Modelling a nanobody against a NifU-like protein from Crateriforma

A histidine on one of the helices of the target, a NifU-like protein from Crateriforma, marked the place where the binding loops of the starting nanobody met. Its neighbours in the site included a hydrophobic patch of leucine, methionine and alanine, and a helical stretch bearing arginine and aspartate. The structures described here were computed, and every effect on binding came from a calculated assessment of the interface rather than from an experiment.

The target sequence was: MYPPAADSSDSLDPQDDPVALVGGDDRVRDHYEDPFGLGGVDQPTHAAEISNPFTGDRVRIELRLEDGEIDEVGFHADGSVVCQAAASMLCQHVDGLAIDAVRQMTASDMVDLYGESLKPGQQKCALLPWRCLDRAIDRPLDDESDDSVVQFGGPSLGEES

The starting nanobody was: QVQLQESGGGLVQAGGSLRLSCAGSGRTFGNMDVAWFRQAPGKEREFVSSIDYYGSSTVYRDSVKGRFTIARDNAANAVYLQMNSLKPEDTAVYYCAALHPLIKQLYWGQGTQVTVSS

Co-folded model of the target and the binder:
């Protein structure tokens, strides 16, 4: 028999909870803490990297396309919780899809995928992975082909409100 | 490619219960919203119930609310419709449908017959 509960659990103080700080729900938390596709893809056939200097977010998306379908998709990300959770959600949902169907996605589709916890000021963060995927689809990797980081500064992110 | 297979239909007496299953094939099924529809002879296909891919939002047709329960088990790649207090009016072919919320691709199963005798 042991006297008091001695297990010092790592329970989060609300002030130290990055998901709570951005208003994320349980699904955002799942994607931030246990992301789908983090670490990229073994032997990718397509890739792109994009950054947003206003938010400090950076995303790389890697794809392996086989017979017009996404056989595997993965990502690397630095930046906000919203950007990283959105990247995870996007990778999870496009995994295994036909590329022609993925080409039909819109910014509205990405916002809807993230869900109702997304605040208006956070839309730029949630859209960055979608823009990265849209670019990656058209960037096959060759021997010496290298995907460049695209500096994101387009007006569409500034118009989300 | 997603393929859907319904099962669990059959003949049951009024007041009885059945559990329908929608088994999804393919690795994207767990990312799809799933709905049950039904079609009685000579009638249009009508919505019965739906569940989103995360499992947090469910919707029911008013006439089945309180009698039917939709649930999903993504580890089993399946969605279920528990049908209690069945009435002869519930007699129909029941179809599972899956919708990918991102690309709006819709898939249908083959249907399973439910017959409720008085």
């Amino acid at each position: 028999m042991y006297p008091p509960a001695a297990d010092s659990s790592d329970s989060l103080d609300p002030q130290d909870d990055p998901v709570a700080l951005v208003g994320g729900d349980d699904r955002v938390r799942d994607h931030y803490e246990d992301p789908f596709g983090l670490g990229g893809v073994d032997q990718p056939t397509h890739a792109a990297e994009i950054s947003n200097p206003f938010t400090g977010d950076r995303v790389r998306i890697e794809l392996r396309l086989e017979d017009g379908e996404i056989d595997e998709v993965g990502f690397h990300a630095d930046g906000s919780v919203v950007c990283q959770a959105a990247a995870s959600m996007l990778c999870q949902h496009v995994d295994g899809l036909a590329i022609d169907a993925v080409r039909q996605m819109t910014a509205s589709d990405m916002v809807d995928l993230y869900g109702e916890s997304l605040k208006p000021g956070q839309q730029k963060c949630a859209l960055l992975p979608w823009r990265c995927l849209d670019r990656a689809i058209d960037r096959p990797l060759d021997d010496e082909s290298d995907d460049s980081v695209v500096q994101f500064g387009g007006p569409s992110l500034g118009e989300e409100s | 490619q997603v393929q859907l297979q319904e099962s669990g239909g059959g003949l049951v007496q009024a007041g009885g219960s059945l559990r329908l299953s929608c088994a999804g094939s393919g690795r994207t099924f767990g990312n799809m919203d799933v709905a049950w529809f039904r079609q009685a002879p000579g009638k249009e296909r009508e919505f019965v119930s739906s569940i989103d891919y995360y499992g947090s939002s469910t919707v029911y047709r008013d006439s089945v609310k309180g009698r039917f329960t939709i649930a999903r088990d993504n580890a089993a790649n399946a969605v279920y419709l528990q049908m209690n207090s069945l009435k002869p009016e519930d007699t129909a072919v029941y179809y599972c449908a899956a919708l990918h919320p991102l690309i709006k691709q819709l898939y249908w199963g083959q249907g399973t017959q439910v017959t409720v005798s008085s």

Residues were numbered sequentially along each chain, not by an antibody scheme. Each design was made from, and compared with, the best sequence so far, called the parent sequence.

The first design carried Tyr54Asn in CDR2, where the tyrosine lay against target Arg27 and hydrogen-bonded to target Asp30. Predicted binding was greatly reduced. The variant could not be placed reliably on the target. Asparagine can form hydrogen bonds, but it probably lacked the reach and broad ring needed to engage both residues.

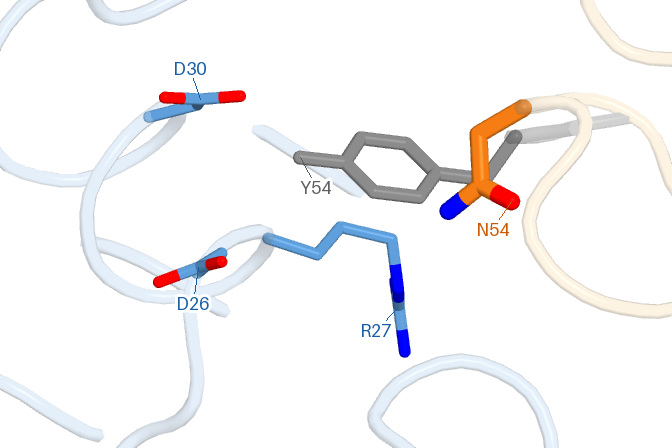
Tyr54Asn laid onto the parent pose, with the old side chain gray, the new one orange, and target Asp26, Arg27 and Asp30 blue. Dashes in these pictures mark polar contacts in a single prediction; the discussion ignores those that don't recur across predictions.

In CDR1, Asn31Tyr replaced an asparagine that hydrogen-bonded to the backbone of target Gln92 and touched both Gln92 and His93, the histidine at the meeting of the loops. The result was a predicted loss. No dependable pose emerged, perhaps because a bulky ring did not fit where a small amide had approached the target backbone.

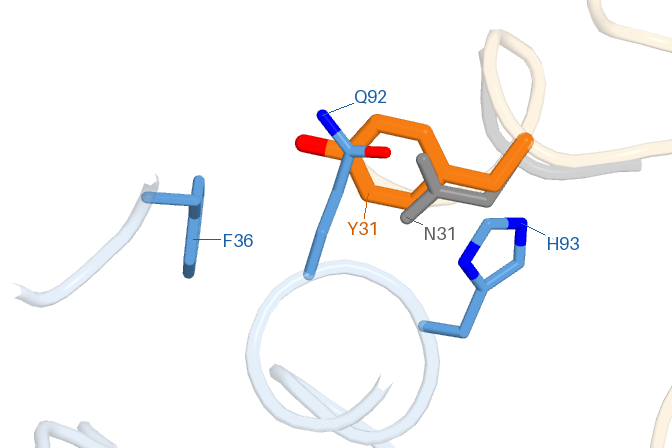
Asn31Tyr with target Phe36, Gln92 and His93.

Tyr53Gln altered a CDR2 tyrosine that hydrogen-bonded to target Arg27 and rested against Arg27 and His93. This replacement was predicted to be harmful. The binding orientation became uncertain. Glutamine kept a polar tip, so the likely deficit was the flat ring, a shape well suited to lying against arginine and histidine.

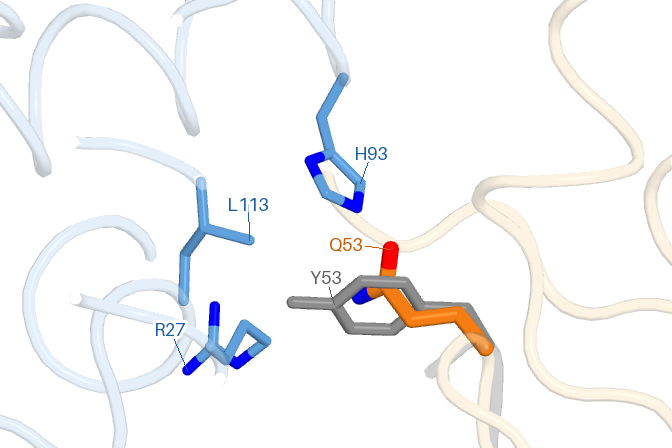
Tyr53Gln laid onto the parent pose, with target Arg27, His93 and Leu113.

Tyr53Glu put an acid in place of the same ring, next to target Arg27 and His93. A large predicted loss followed, and the complex had no well-defined arrangement. A salt bridge to the arginine might have seemed possible, but charge apparently could not substitute for the ring, and partly burying a carboxylate may have added a penalty.

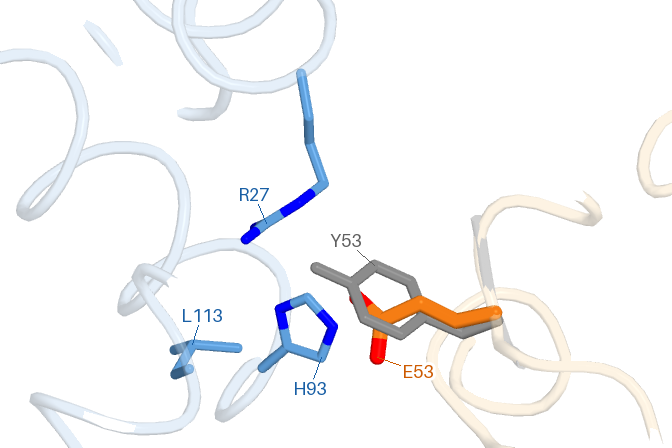
Tyr53Glu laid onto the parent pose, with target Arg27, His93 and Leu113.

Asn31Arg exchanged the CDR1 amide that touched target Gln92 and His93 for a long, positive side chain. Predicted binding was reduced, leaving the starting nanobody as the parent sequence. As with tyrosine here, no reliable pose was found, which suggested that this position had little room for large residues.

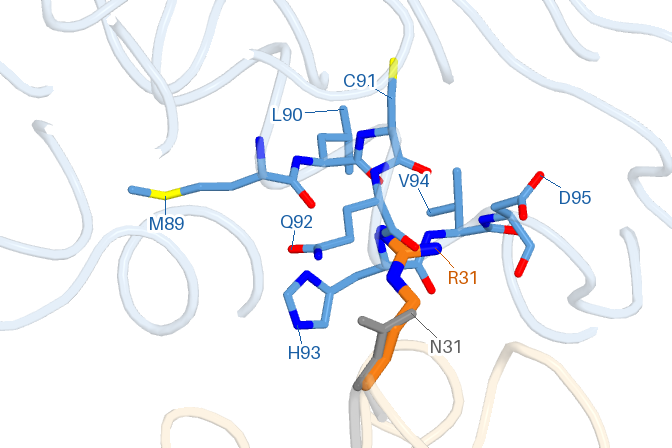
Asn31Arg laid onto the parent pose, with the target stretch from Met89 to Asp95.

In CDR3, Ile103Ser shortened a side chain that contacted target Leu97 and Ala101. Predicted binding was improved, and this design became the parent sequence. Serine still touched Leu97, while in CDR1 the nanobody's own Arg27 gained a salt bridge to target Asp71. A smaller, polar residue may have let the loops settle more comfortably, even though it gave up the contact with Ala101.

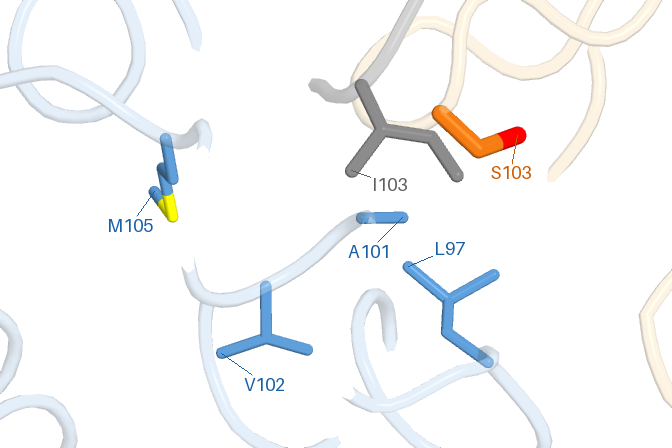
Ile103Ser with target Leu97, Ala101, Val102 and Met105.

Arg27Ile replaced that nanobody arginine, which formed salt bridges with target Asp71 and Asp95, hydrogen-bonded to the Asp71 backbone and lay against Gly96. The change was predicted to be severely damaging. The model gave no trustworthy placement, plausibly because a short hydrocarbon side chain offered nothing to this acidic part of the target.

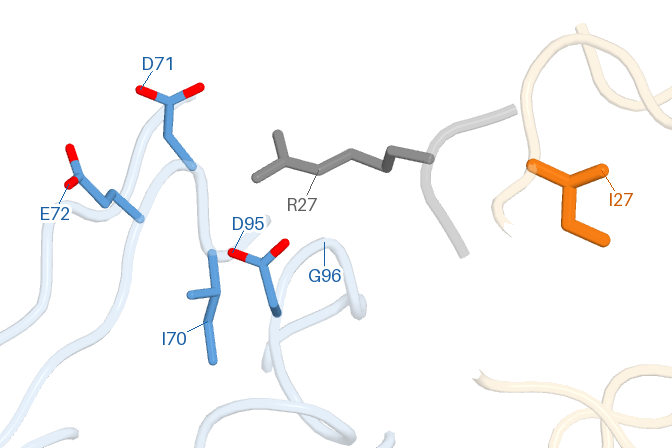
Nanobody Arg27Ile laid onto the parent pose, with target Asp71, Asp95 and Gly96.

Leu99Tyr changed a CDR3 residue that had no consistent contact with the target. Predicted binding was essentially unchanged, and the replacement was not kept. Tyrosine made no lasting contact either, which probably explained why it was tolerated.

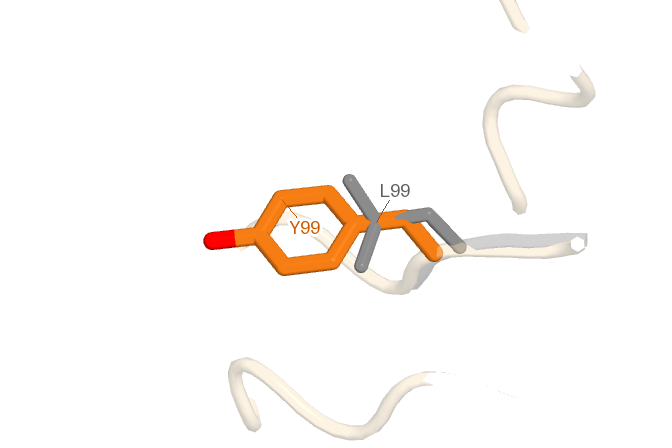
Leu99Tyr, with no target residue near enough to be drawn.

Asp33Asn removed a negative charge from a CDR1 position that also lacked a regular partner on the target. It brought a predicted gain and joined Ser103 in the parent sequence. Asn33 itself made no steady contact, but nanobody Asn31 gained hydrogen bonds to target Gln92 and, through its own backbone, to His93. Nanobody Asp52 formed a salt bridge with target Arg27. Meanwhile, nanobody Arg27 lost its bonds to target Asp71 and its close fit against Gly96. The benefit appeared to be indirect, perhaps arising from an adjustment of the loops once the charge was gone.

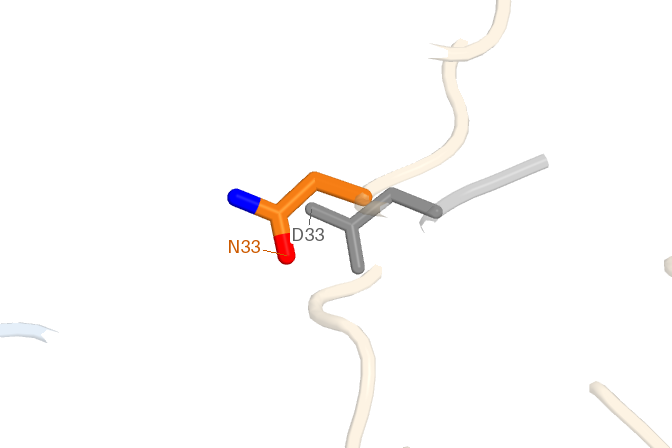
Asp33Asn, with no target residue near enough to be drawn.

Pro101Leu replaced a CDR3 proline that sat against target His93 and Leu113. This was predicted to be harmful, so proline stayed. Leucine touched target Asp112 and Leu113 but not His93. Nanobody Ser56 gained a hydrogen bond to target Asp25, whereas Asn31 lost one to target Gln92. The compact, rigid proline may have held the loop in a shape that fitted the histidine.

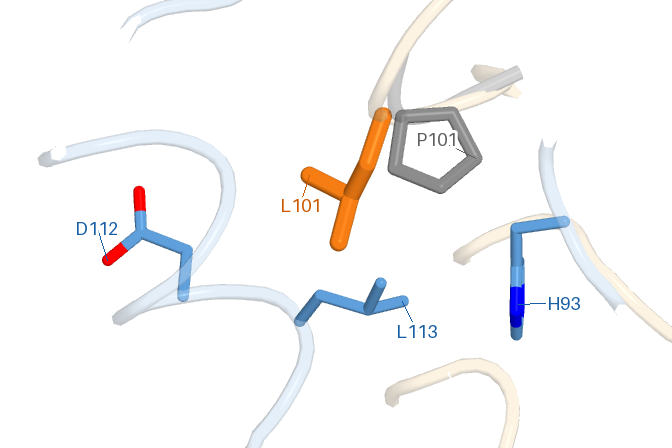
Pro101Leu with target His93, Asp112 and Leu113.

Tyr54Leu was made in a parent sequence whose tyrosine lay across target Asp26, Arg27 and Asp30, hydrogen-bonding to Asp30 and to the Asp26 backbone. The predicted loss was large. No convincing pose remained, suggesting that hydrophobic bulk alone could not stand in for a ring tipped with a hydroxyl.

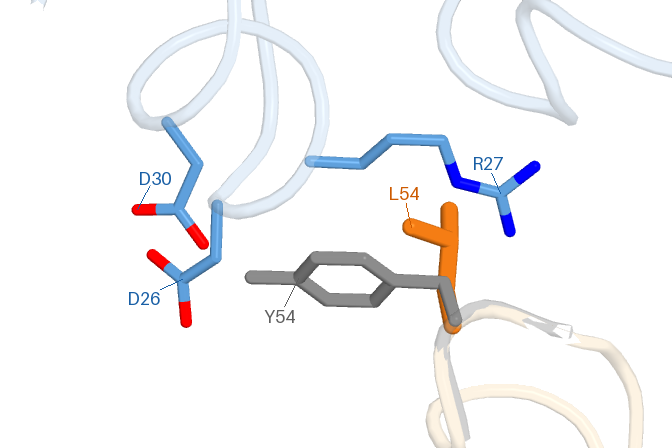
Tyr54Leu laid onto the parent pose, with target Asp26, Arg27 and Asp30.

Arg27Gly removed the side chain of the CDR1 arginine, which by then only grazed target Asp95 and Gly96. Predicted binding was sharply reduced, and the nanobody's placement became uncertain. Such faint contacts did not explain the result. Longer-range attraction to the acidic surface, or an influence on loop shape, would have been consistent with both the glycine and the isoleucine outcomes.

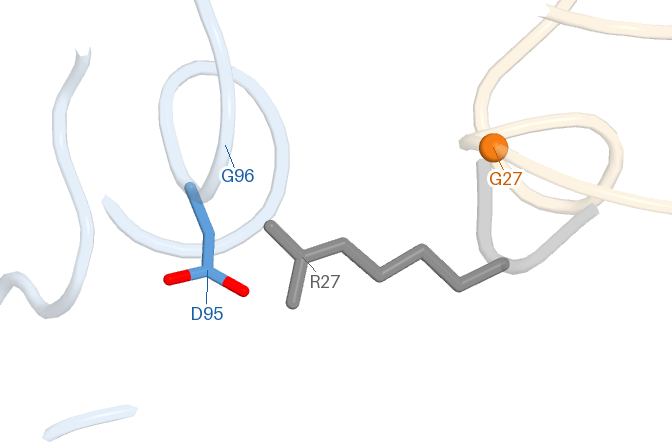
Nanobody Arg27Gly laid onto the parent pose, with target Asp95 and Gly96.

Leu102Ile moved the branch point of a CDR3 side chain that touched target His93, Leu97 and Met105. The replacement was predicted to be advantageous and was carried into the parent sequence. Isoleucine kept Leu97 and Met105 as partners and exchanged His93 for Leu113. Because the two isomers are alike in size and hydrophobicity, the gain probably reflected a closer match to the shape of the nonpolar patch.

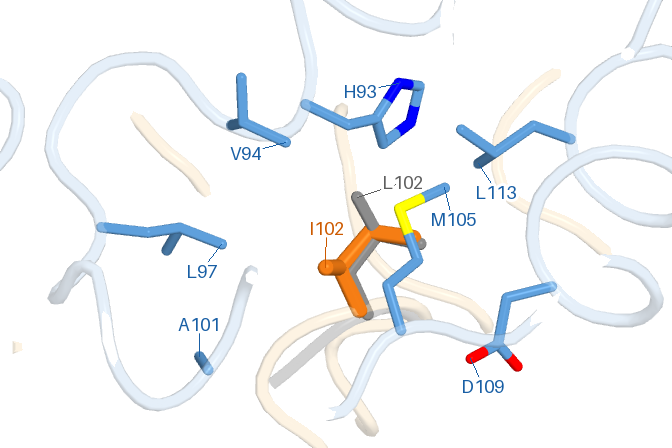
Leu102Ile with target His93, Leu97, Met105 and Leu113.

Tyr54Asp substituted a short acid for the tyrosine spanning target Asp26, Arg27 and Asp30. Predicted binding was greatly reduced, and the design was set aside. Aspartate did form a salt bridge with target Arg27, but the nanobody shifted. Its Tyr53 lost a hydrogen bond to the backbone of target Leu113, its Pro101 lost contact with that leucine, and its Ser57 lost a hydrogen bond to target Glu116. The new ion pair apparently could not make up for the ring, and the target's nearby aspartates may have repelled the added charge.

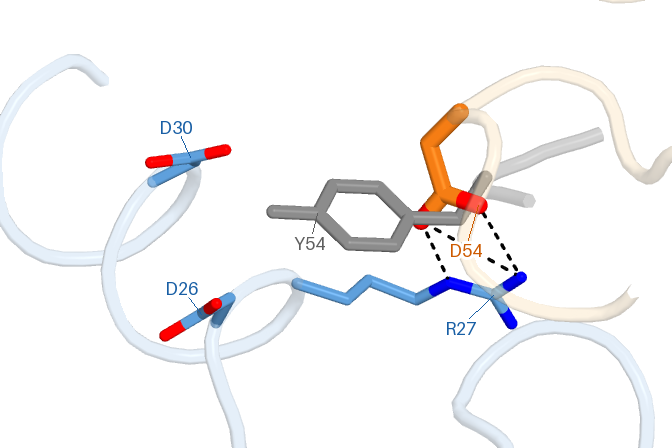
Tyr54Asp with target Asp26, Arg27 and Asp30.

Tyr54Lys placed the opposite charge where the tyrosine met the same target residues. It was predicted to be highly damaging and yielded no settled pose. Lysine might have paired with an aspartate, but it would also have faced target Arg27. Like the other replacements here, it presumably could not reproduce tyrosine's combination of flat packing and hydrogen bonding.

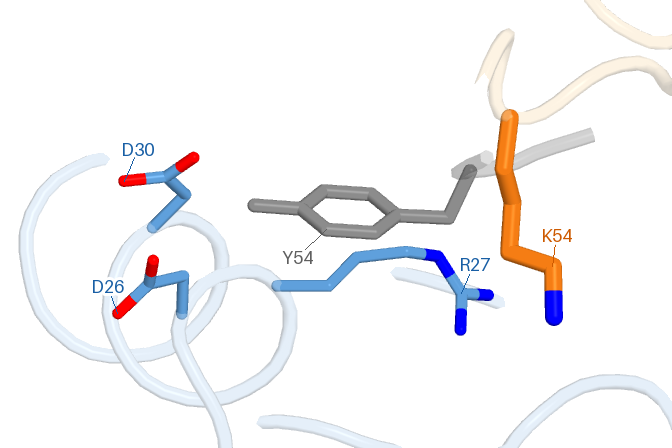
Tyr54Lys laid onto the parent pose, with target Asp26, Arg27 and Asp30.

The best design overall combined Asp33Asn, Leu102Ile and Ile103Ser. Its predicted binding was greatly improved over that of the starting nanobody, and its interface was modelled with confidence.

Its sequence was: QVQLQESGGGLVQAGGSLRLSCAGSGRTFGNMNVAWFRQAPGKEREFVSSIDYYGSSTVYRDSVKGRFTIARDNAANAVYLQMNSLKPEDTAVYYCAALHPISKQLYWGQGTQVTVSS

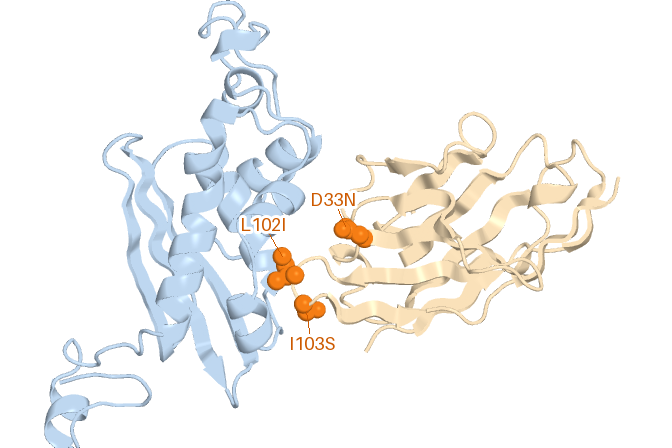
The whole final complex, with the target pale blue, the nanobody pale orange, and the side chains changed by Asp33Asn, Leu102Ile and Ile103Ser as orange spheres.

Taken together, the predictions favored a binder with tyrosines at positions 53 and 54, the first against target Arg27, His93 and Leu113 and the second across Asp26, Arg27 and Asp30. Around target His93 they favored the small amide of Asn31 and the ring of Pro101, alongside His100, which was never varied. The hydrophobic patch was best matched by Ile102 with a small serine at 103. Neutral asparagine was preferred to aspartate at binder position 33, and arginine was preferred at binder position 27 despite its faint contacts. In the final model, binder Asp52 and Ser56 also bonded to target Arg27, Ser57 to target Glu116, and Lys104 to target Asp109, although none of these was tested by replacement. The changes to avoid, according to the predictions, were enlarging residue 31, putting leucine in place of Pro101, removing the CDR1 arginine, and trading either tyrosine for a nonaromatic side chain, even one whose charge seemed to complement the target.